The target is the N-terminal domain of a bacterial protein annotated as a bifunctional DNA primase/polymerase. Its binding site spans helices, the edge of a strand and nearby loops, with a hydrophobic patch bordered by charged side chains.

Target sequence: MDKKAWLDELYYKLGKQQYDFRVCGLKKQSDGEVISTRWRKYSEVCFPLEPWESKRIDWINNREVLPCEIVIDLEEKEGIGEIVERLRGWGVKFYIFETGSRGYHIHIFFKRTLNSHEKLKIIRTLGADEQKAHDGSLIALENTPHWKTGKIKEEIKWIYPINQ

Starting design, a 66-residue minibinder: SDDREIARLYDAFLRAAREGPPASRRAAERLTAALRASDSRSEIYRRALDMAEVYQMMMKYSIGNQ

Structure prediction before any mutation:
């Protein structure tokens, strides 16, 4: 799935048009300093775009976490299998990405806004650190080269349990 | 005793979770009711309650679940 299609899925399907989340571009300069574009709302920069206008959003590489979204941030592979198998056993739809930097993100979307307490409880109960519990946290945009490494944040398929 | 009943309800919840709603929702509701009625402050009861409550939230509000 390309960047535009994913941003549209976040807004229309997963966010149900309730959250005009912001996006930005981060860049590491030659001196090592990190600079950011202004934060712009999805509605201001992502639509209406025709398919051939995809280069107009090439600068976007980070987005806000949605208020209806939980992001579980895991720096290592340990513990991922338990979380994934639990979510699968429960029949919960989730997305798992290799971040392009170090670690993994698991994304779960909800039909309503979750407050910080609800998000923290879910993350702690699943056995993960609470790094992305807060609304408005900035994360690397999916299907996009990571601003620091250039490696694409790609969805992975977790097919096998850790122990056979 | 309360401990035996909680263990039974937790095992029932784990089995029902593999089957999915509506059985799993009912099992989680029974387990949470028993845990909330308990005077126990044990870590095992606390973790079981958290697990059942998070399951219920996921089933009620997560997008695209079965």
């Amino acid at each position: 799935m390309d960047k535009k299609a994913w941003l549209d899925e976040l807004y229309y399907k997963l966010g149900k048009q309730q959250y005009d989340f912001r996006v930005c571009g981060l860049k590491k300069q030659s001196d090592g300093e990190v600079i950011s574009t202004r934060w712009r709302k999805y509605s201001e920069v992502c639509f209406p775009l025709e398919p051939w206008e995809s280069k107009r959003i090439d600068w976007i590489n980070n987005r806000e976490v949605l208020p209806c979204e939980i992001v579980i941030d895991l720096e290592e592979k340990e513990g991922i299998g338990e979380i994934v198998e639990r979510l699968r056993g429960w029949g919960v739809k989730f997305y798992i990405f290799e971040t392009g930097s170090r670690g993994y993100h698991i994304h779960i979307f909800f039909k309503r806004t979750l407050n910080s307490h609800e998000k923290l409880k879910i993350i702690r109960t699943l056995g993960a650190d609470e790094q992305k519990a807060h609304d408005g946290s900035l994360i690397a945009l999916e299907n996009t080269p990571h601003w620091k490494t250039g490696k694409i944040k790609e969805e992975i398929k977790w097919i096998y349990p850790i122990n056979q | 005793s309360d401990d035996r009943e909680i263990a039974r309800l937790y095992d029932a919840f784990l089995r029902a979770a593999r089957e999915g709603p509506p059985a799993s929702r009912r099992a989680a509701e029974r387990l949470t009711a028993a845990l909330r009625a308990s005077d126990s402050r044990s870590e095992i009861y606390r973790r079981a309650l958290d697990m059942a409550e998070v399951y219920q939230m996921m089933m009620k509000y997560s997008i695209g679940n079965q």

Binder helix 3 began against target W90, V92, I108, F110, I122 and T125, with the binder's tail running beside F109 and K111. Residues numbered above 66 always belong to the target; lower numbers are the binder's unless stated otherwise. All structures and outcomes here came from prediction, and no binding was measured.

## Trial 1

M51->F, Y61->N and G64->Y were predicted to strongly destabilize the complex relative to the starting design. M51, in helix 3, had rested against target R86, W90 and T125, while Y61 lay on R112 and G64 grazed K93. A rigid ring may fit poorly where flexible methionine sat, but with no reliable pose the cause stayed open.

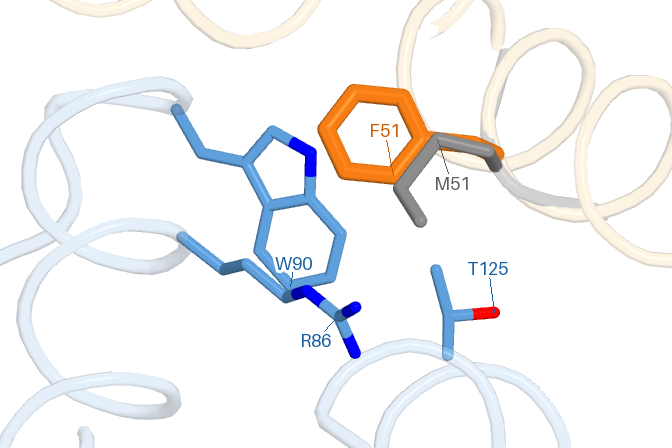
M51->F near target R86, W90 and T125, with the old side chain gray, the new one orange and target residues blue. The close-ups each come from a single predicted structure, whose polar contacts are dashed; the text counts only contacts that most of the models share.

## Trial 2

D50->N, M58->D and M59->V, all in helix 3, were also predicted to destabilize the complex sharply. No dependable pose emerged. D50 had formed a salt bridge with target K121, M59 had touched W90, and M58 had nestled among W90, V92, I108 and F110. Burying aspartate among those nonpolar groups was probably costly.

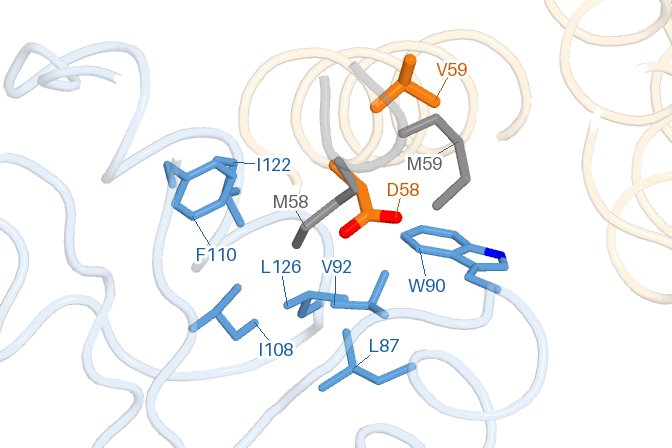
M58->D and M59->V, laid onto the earlier pose, near target W90, V92, I108 and F110.

## Trial 3

With V54->E and Y55->F, the prediction was a large destabilization. Both original side chains had contacted target W90, and V54 also met K121, I122 and T125. The variant could not be placed confidently, but putting a charge in this mostly hydrophobic spot seemed a likelier problem than removing tyrosine's hydroxyl.

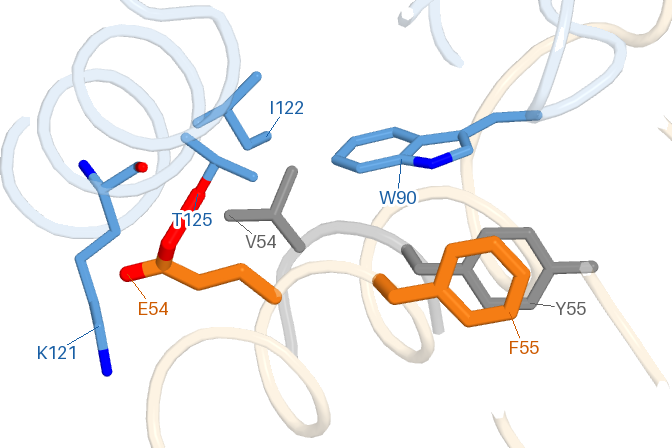
V54->E and Y55->F beside target W90, K121, I122 and T125.

## Trial 4

A17->N, D50->W and M58->W were predicted to leave the complex much less stable. A17, in helix 1, had only brushed target G89 and W90. Tryptophan could not reproduce D50's salt bridge and may have been too bulky for the M58 pocket, although the uncertain pose left both ideas unconfirmed.

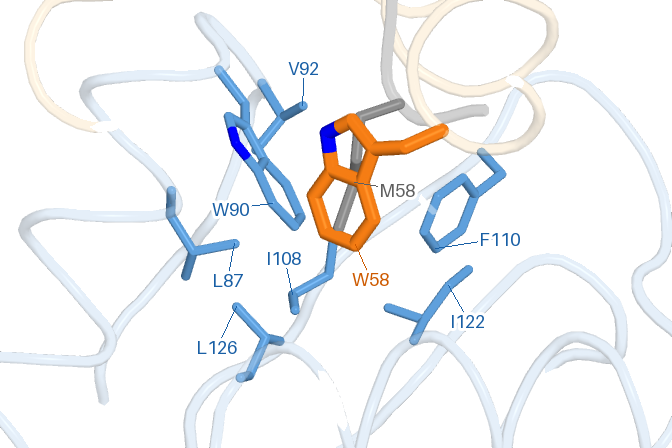
M58->W with target L87, W90, V92, I108 and F110.

## Trial 5

Combining R46->H, V54->W, S62->F and G64->D was predicted to severely destabilize the complex. Again there was no trustworthy pose. R46 had made no lasting contact, whereas V54 sat against target W90 and I122 and S62 against F110, so large rings at those two positions may have crowded the interface. The starting design remained the running best.

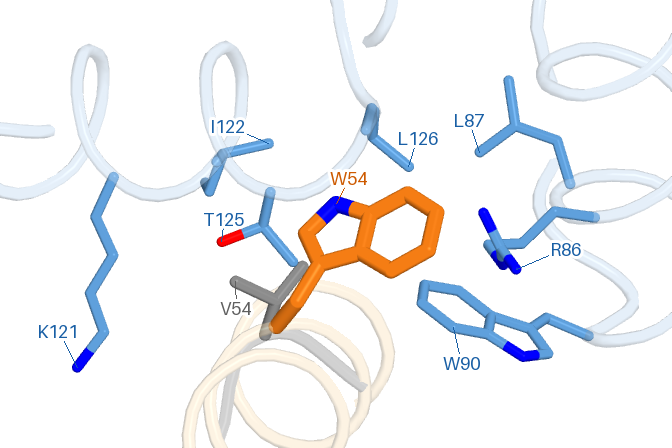
V54->W, laid onto the earlier pose, among target W90, K121, I122 and T125.

## Trial 6

D11->E, Y61->H and S62->A were predicted to stabilize the complex, and became part of the running best. H61 kept the backbone hydrogen bond to target K111 and added a hydrogen bond to R112. A62, just past helix 3, touched V92 as well as F110, nonpolar neighbors that plausibly suited its methyl group. Position 11 stayed off the interface.

The tail also gained backbone bonds to target K93 and G91, while I63 left target L14. No single mutation could be credited.

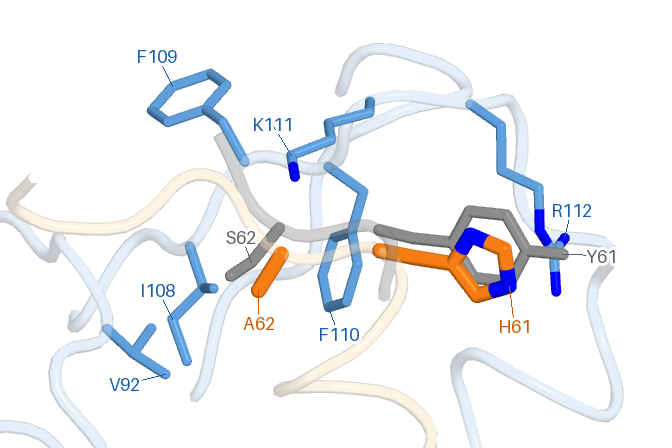
S62->A and Y61->H near target V92, F110, K111 and R112.

## Trial 7

The pair M58->F and I63->D was predicted to destabilize the complex. F58 reached further into the pocket, adding target L87, I122 and L126. D63 formed a salt bridge with target K16 but lost side-chain packing on F109 and the backbone bond to K93. That bridge may have been poor compensation for placing a charge beside a hydrophobic strand.

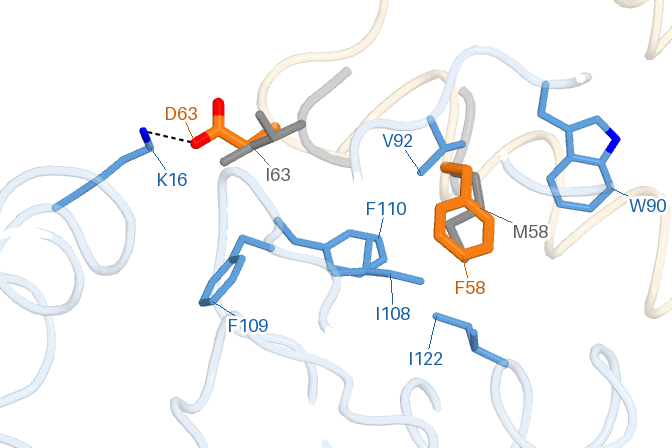
M58->F and I63->D with target K16, W90, F109, F110 and I122.

## Trial 8

A steep loss of complex stability was predicted for V54->Y, H61->Y and N65->L. Y54 still contacted target W90, I122, T125 and L126 but no longer K121. Y61 gave up the hydrogen bond to R112, and L65 added packing in the tail. Since tyrosine at 61 had been compatible with the starting pose, excess bulk at 54 was the more plausible cause.

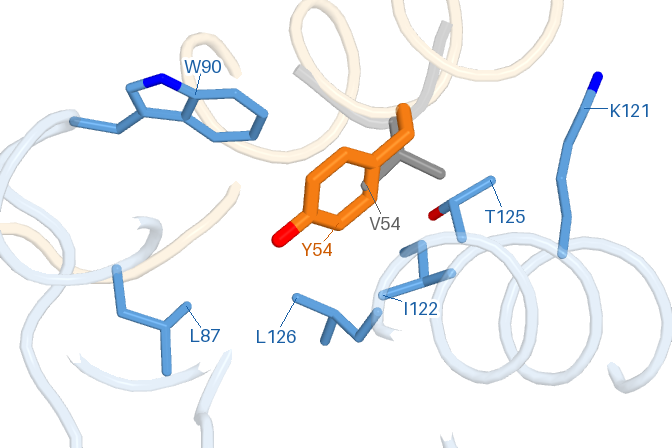
V54->Y against target W90, K121, I122, T125 and L126.

## Trial 9

R46->Q and K60->E were predicted to stabilize the complex and were carried forward. The contacts did not explain this. Of these helix 3 positions, 46 stayed clear of the target and 60 only skimmed K111, while a few contacts elsewhere disappeared.

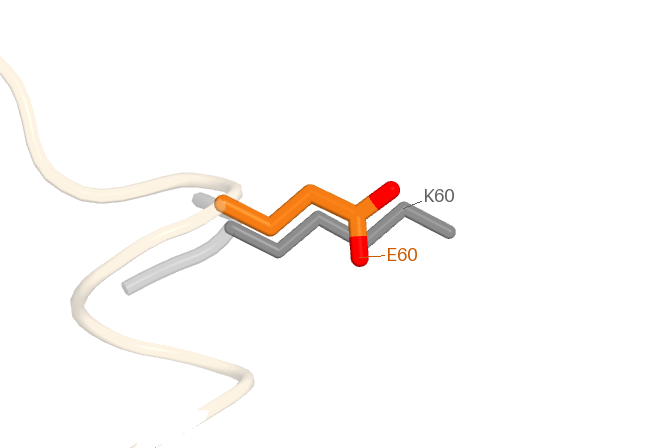
K60->E, with no target residue close enough to be drawn.

## Trial 10

For R18->E, E53->T and I63->L, the model predicted a major destabilization. The charge reversal in helix 1 removed a salt bridge to target E85, and T53 lost the one to K121. L63 kept its backbone bond to F109 and gained one to K93, but stopped packing against F110 and K111. Binder S24 also lost its hydrogen bond to G89. Any of these losses could have contributed.

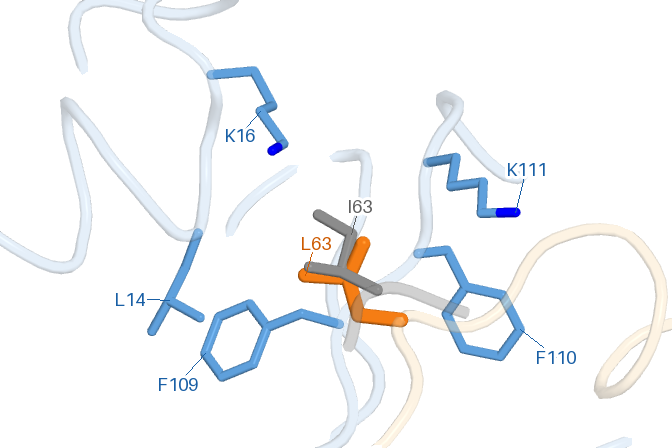
I63->L near target L14, K16, F109, F110 and K111.

## Trial 11

R18->K, G20->Y and G64->A were predicted to destabilize the complex considerably. Lysine kept the positive charge but not the bridge to target E85. Y20 made no stable contact, A64 stayed peripheral, and the S24 bond to G89 vanished. Glycine allows backbone angles that other residues resist, so replacing these loop glycines may have strained the binder.

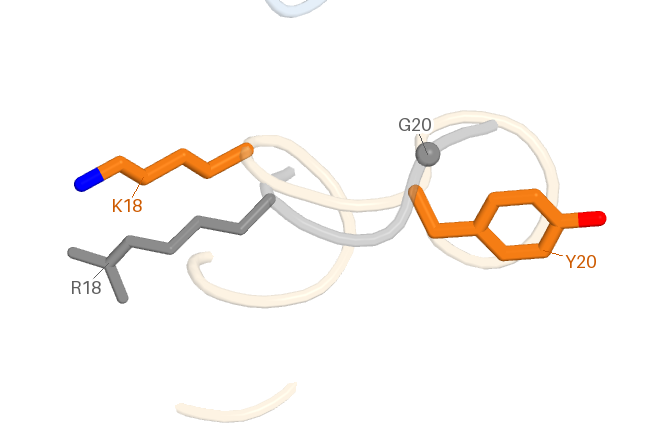
R18->K and G20->Y, with the old binder laid onto the new pose and no target residue close enough to be drawn.

## Trial 12

P21->Q, M58->A and Q66->M brought a large predicted destabilization, with no convincing pose. P21, in helix 2, had lightly touched target R88 through G91, and Q66 had bonded to G91 through its backbone. Alanine at 58 would leave much of the hydrophobic pocket empty, the likeliest explanation.

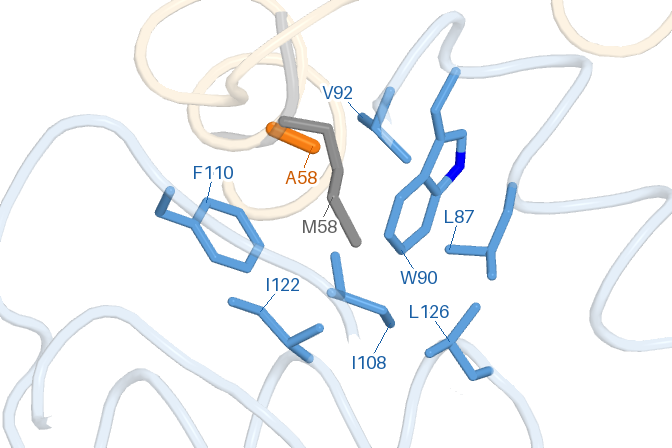
M58->A amid target W90, V92, I108, F110 and I122.

## Trial 13

The complex was predicted to be greatly destabilized by L14->I, D50->E and Q66->R. Despite its unchanged charge, the longer E50 lost the salt bridge and packing with target K121 and merely grazed R124 and T125, suggesting that length mattered here. Binder I14 lost a faint contact with R86, while R66 kept the backbone bond to G91.

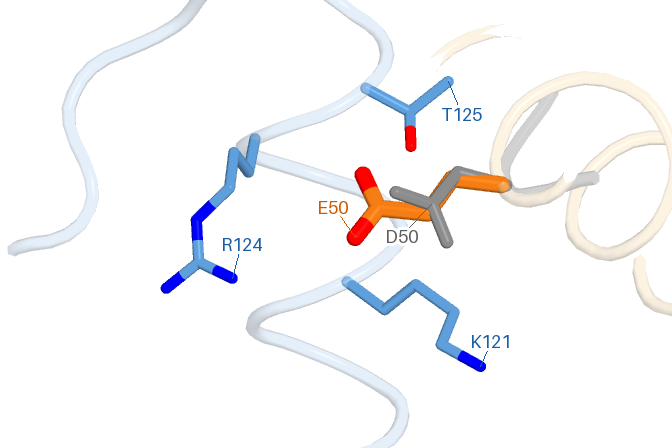
D50->E near target K121, R124 and T125.

## Trial 14

E53->Q and H61->Q were predicted to leave the complex's stability about unchanged, so the running best stood. Q53 traded the salt bridge to target K121 for a hydrogen bond, and Q61 preserved the contacts with K111 and R112. A neutral polar partner for K121 thus seemed adequate at 53.

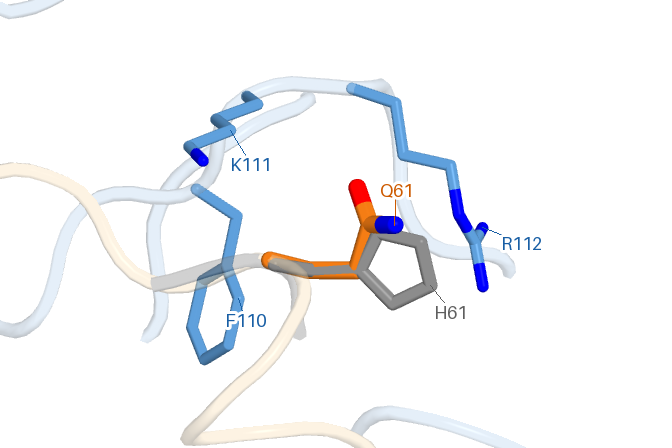
H61->Q beside target F110, K111 and R112.

## Trial 15

Together, L14->E, A17->P, E60->R and H61->Y were predicted to stabilize the complex, giving a new running best. In helix 1, E14 turned a glancing contact with target R86 into a salt bridge, and P17 settled against R86 and G89. Nearby, P21 gained packing on G91, though V54 lost contact with K121.

R60 and Y61 made essentially the same contacts as their predecessors, so helix 1 was the likelier source of the gain. Success with either charge at 60 also argued against a simple charge preference there.

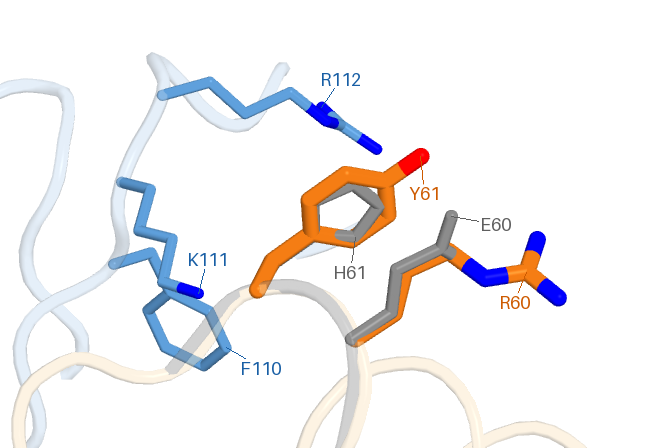
H61->Y and E60->R near target F110, K111 and R112.

## Trial 16

S24->E and M51->I were predicted to heavily destabilize the complex. In helix 2, E24 lost serine's hydrogen bond to the target G89 backbone and its packing on W90. The shorter, branched I51 reached T125 but neither R86 nor W90. Binder F13, P17 and P21 lost contacts too, suggesting a looser grip around W90.

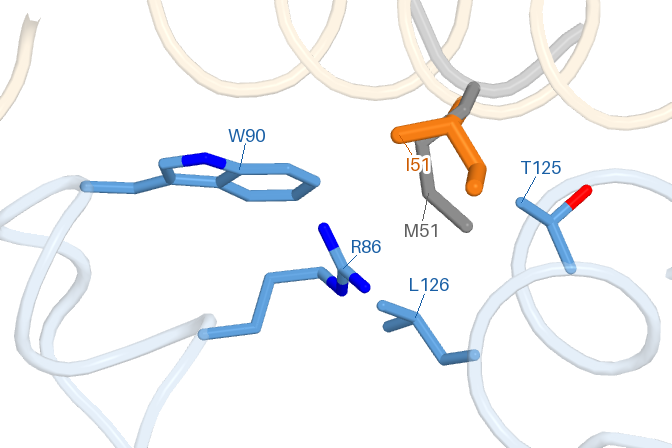
M51->I with target R86, W90, T125 and L126.

## Trial 17

Introducing S24->F, M51->Y and I63->Y was predicted to make the complex far less stable. Y51 retained methionine's contacts and hydrogen-bonded to target R86, while Y63 added bonds to the backbones of target L14 and K93. However, F24 could not hydrogen-bond to G89, and F13, P17 and P21 lost the same contacts as in trial 16. The larger side chains may have displaced helices 1 and 2.

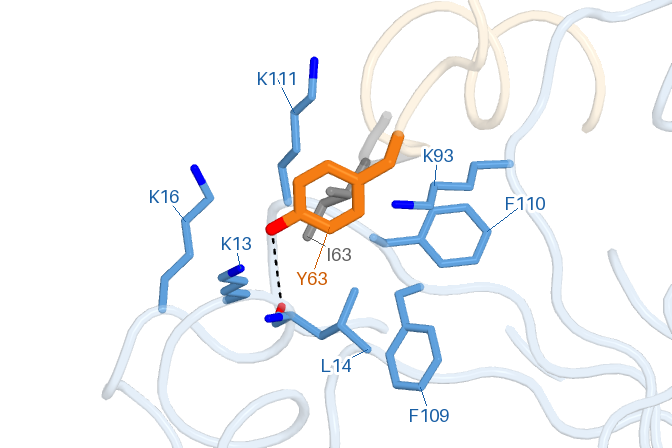
I63->Y among target L14, K16, K93, F109 and F110.

## Trial 18

M58->F, Y61->N, I63->F and N65->R had roughly no predicted effect on complex stability and were not kept. F58 again extended to target L87, I122 and L126, F63 spread onto target K16 and K93, and N61 hydrogen-bonded to R112. R65 gained packing but approached the like-charged R88, possibly offsetting those additions, and Q66 lost its bond to G91.

Tolerance of F58 and N61 here pointed toward I63->D in trial 7 and the other mutations in trial 1 as the likelier liabilities.

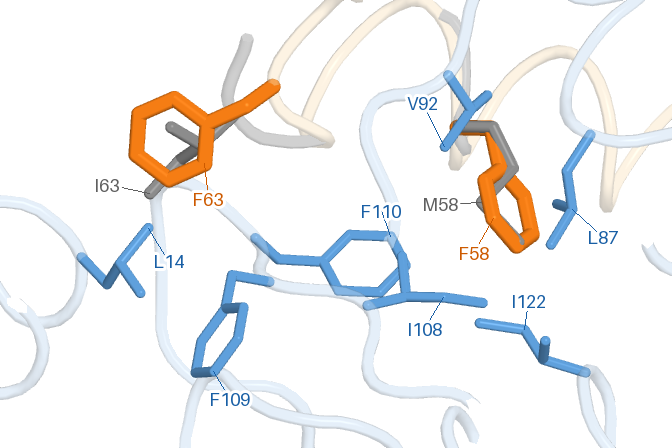
I63->F and M58->F with target L14, L87, I108, F109 and F110.

## The final design

The overall best came from trial 15 and was predicted to form a far more stable complex than the start, with a confidently modelled interface. It carried D11->E, L14->E, A17->P, R46->Q, K60->R and S62->A, with position 61 back at tyrosine.

Final sequence: SDDREIARLYEAFERAPREGPPASRRAAERLTAALRASDSRSEIYQRALDMAEVYQMMMRYAIGNQ

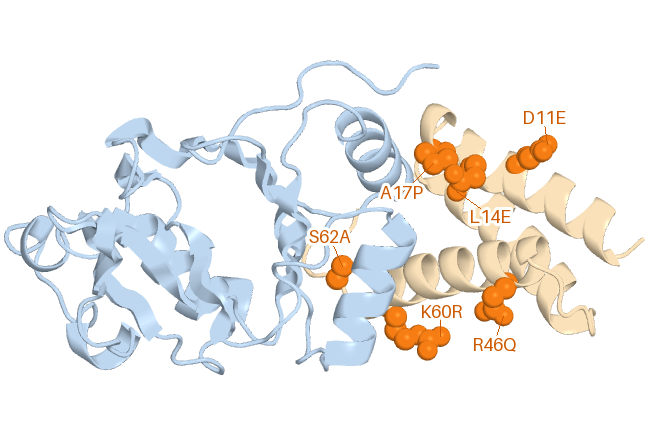
The whole final complex, with the target pale blue, the binder pale orange and side chains that differ from the start as orange spheres.

## What this target wants

Because mutations came in groups, these preferences are inferences. The predictions favored a hydrophobic face around target W90, built from binder F13, P21, M51, V54, Y55, M58 and M59. They favored flexible methionine at 51, compact valine at 54, and methionine or possibly phenylalanine at 58.

At the rim, they favored glutamate at 14 and proline at 17 against target R86, and serine at 24 for the G89 backbone. Beside K121, they favored aspartate at 50, although its salt bridge was absent from the final model, and glutamate or glutamine at 53.

Toward the tail, they favored backbone hydrogen bonds from 61, 63 and 66 to target K111, F109 and G91, with alanine at 62 and isoleucine or possibly phenylalanine at 63. Positions 60 and 61 accepted varied side chains.

The predictions disfavored charge at 54, 58 or 63, large rings at 51 or 54, and alanine or tryptophan at 58. Every variant replacing R18, G20, S24 or G64 also fared poorly, and extra contacts alone did not reliably improve predicted stability.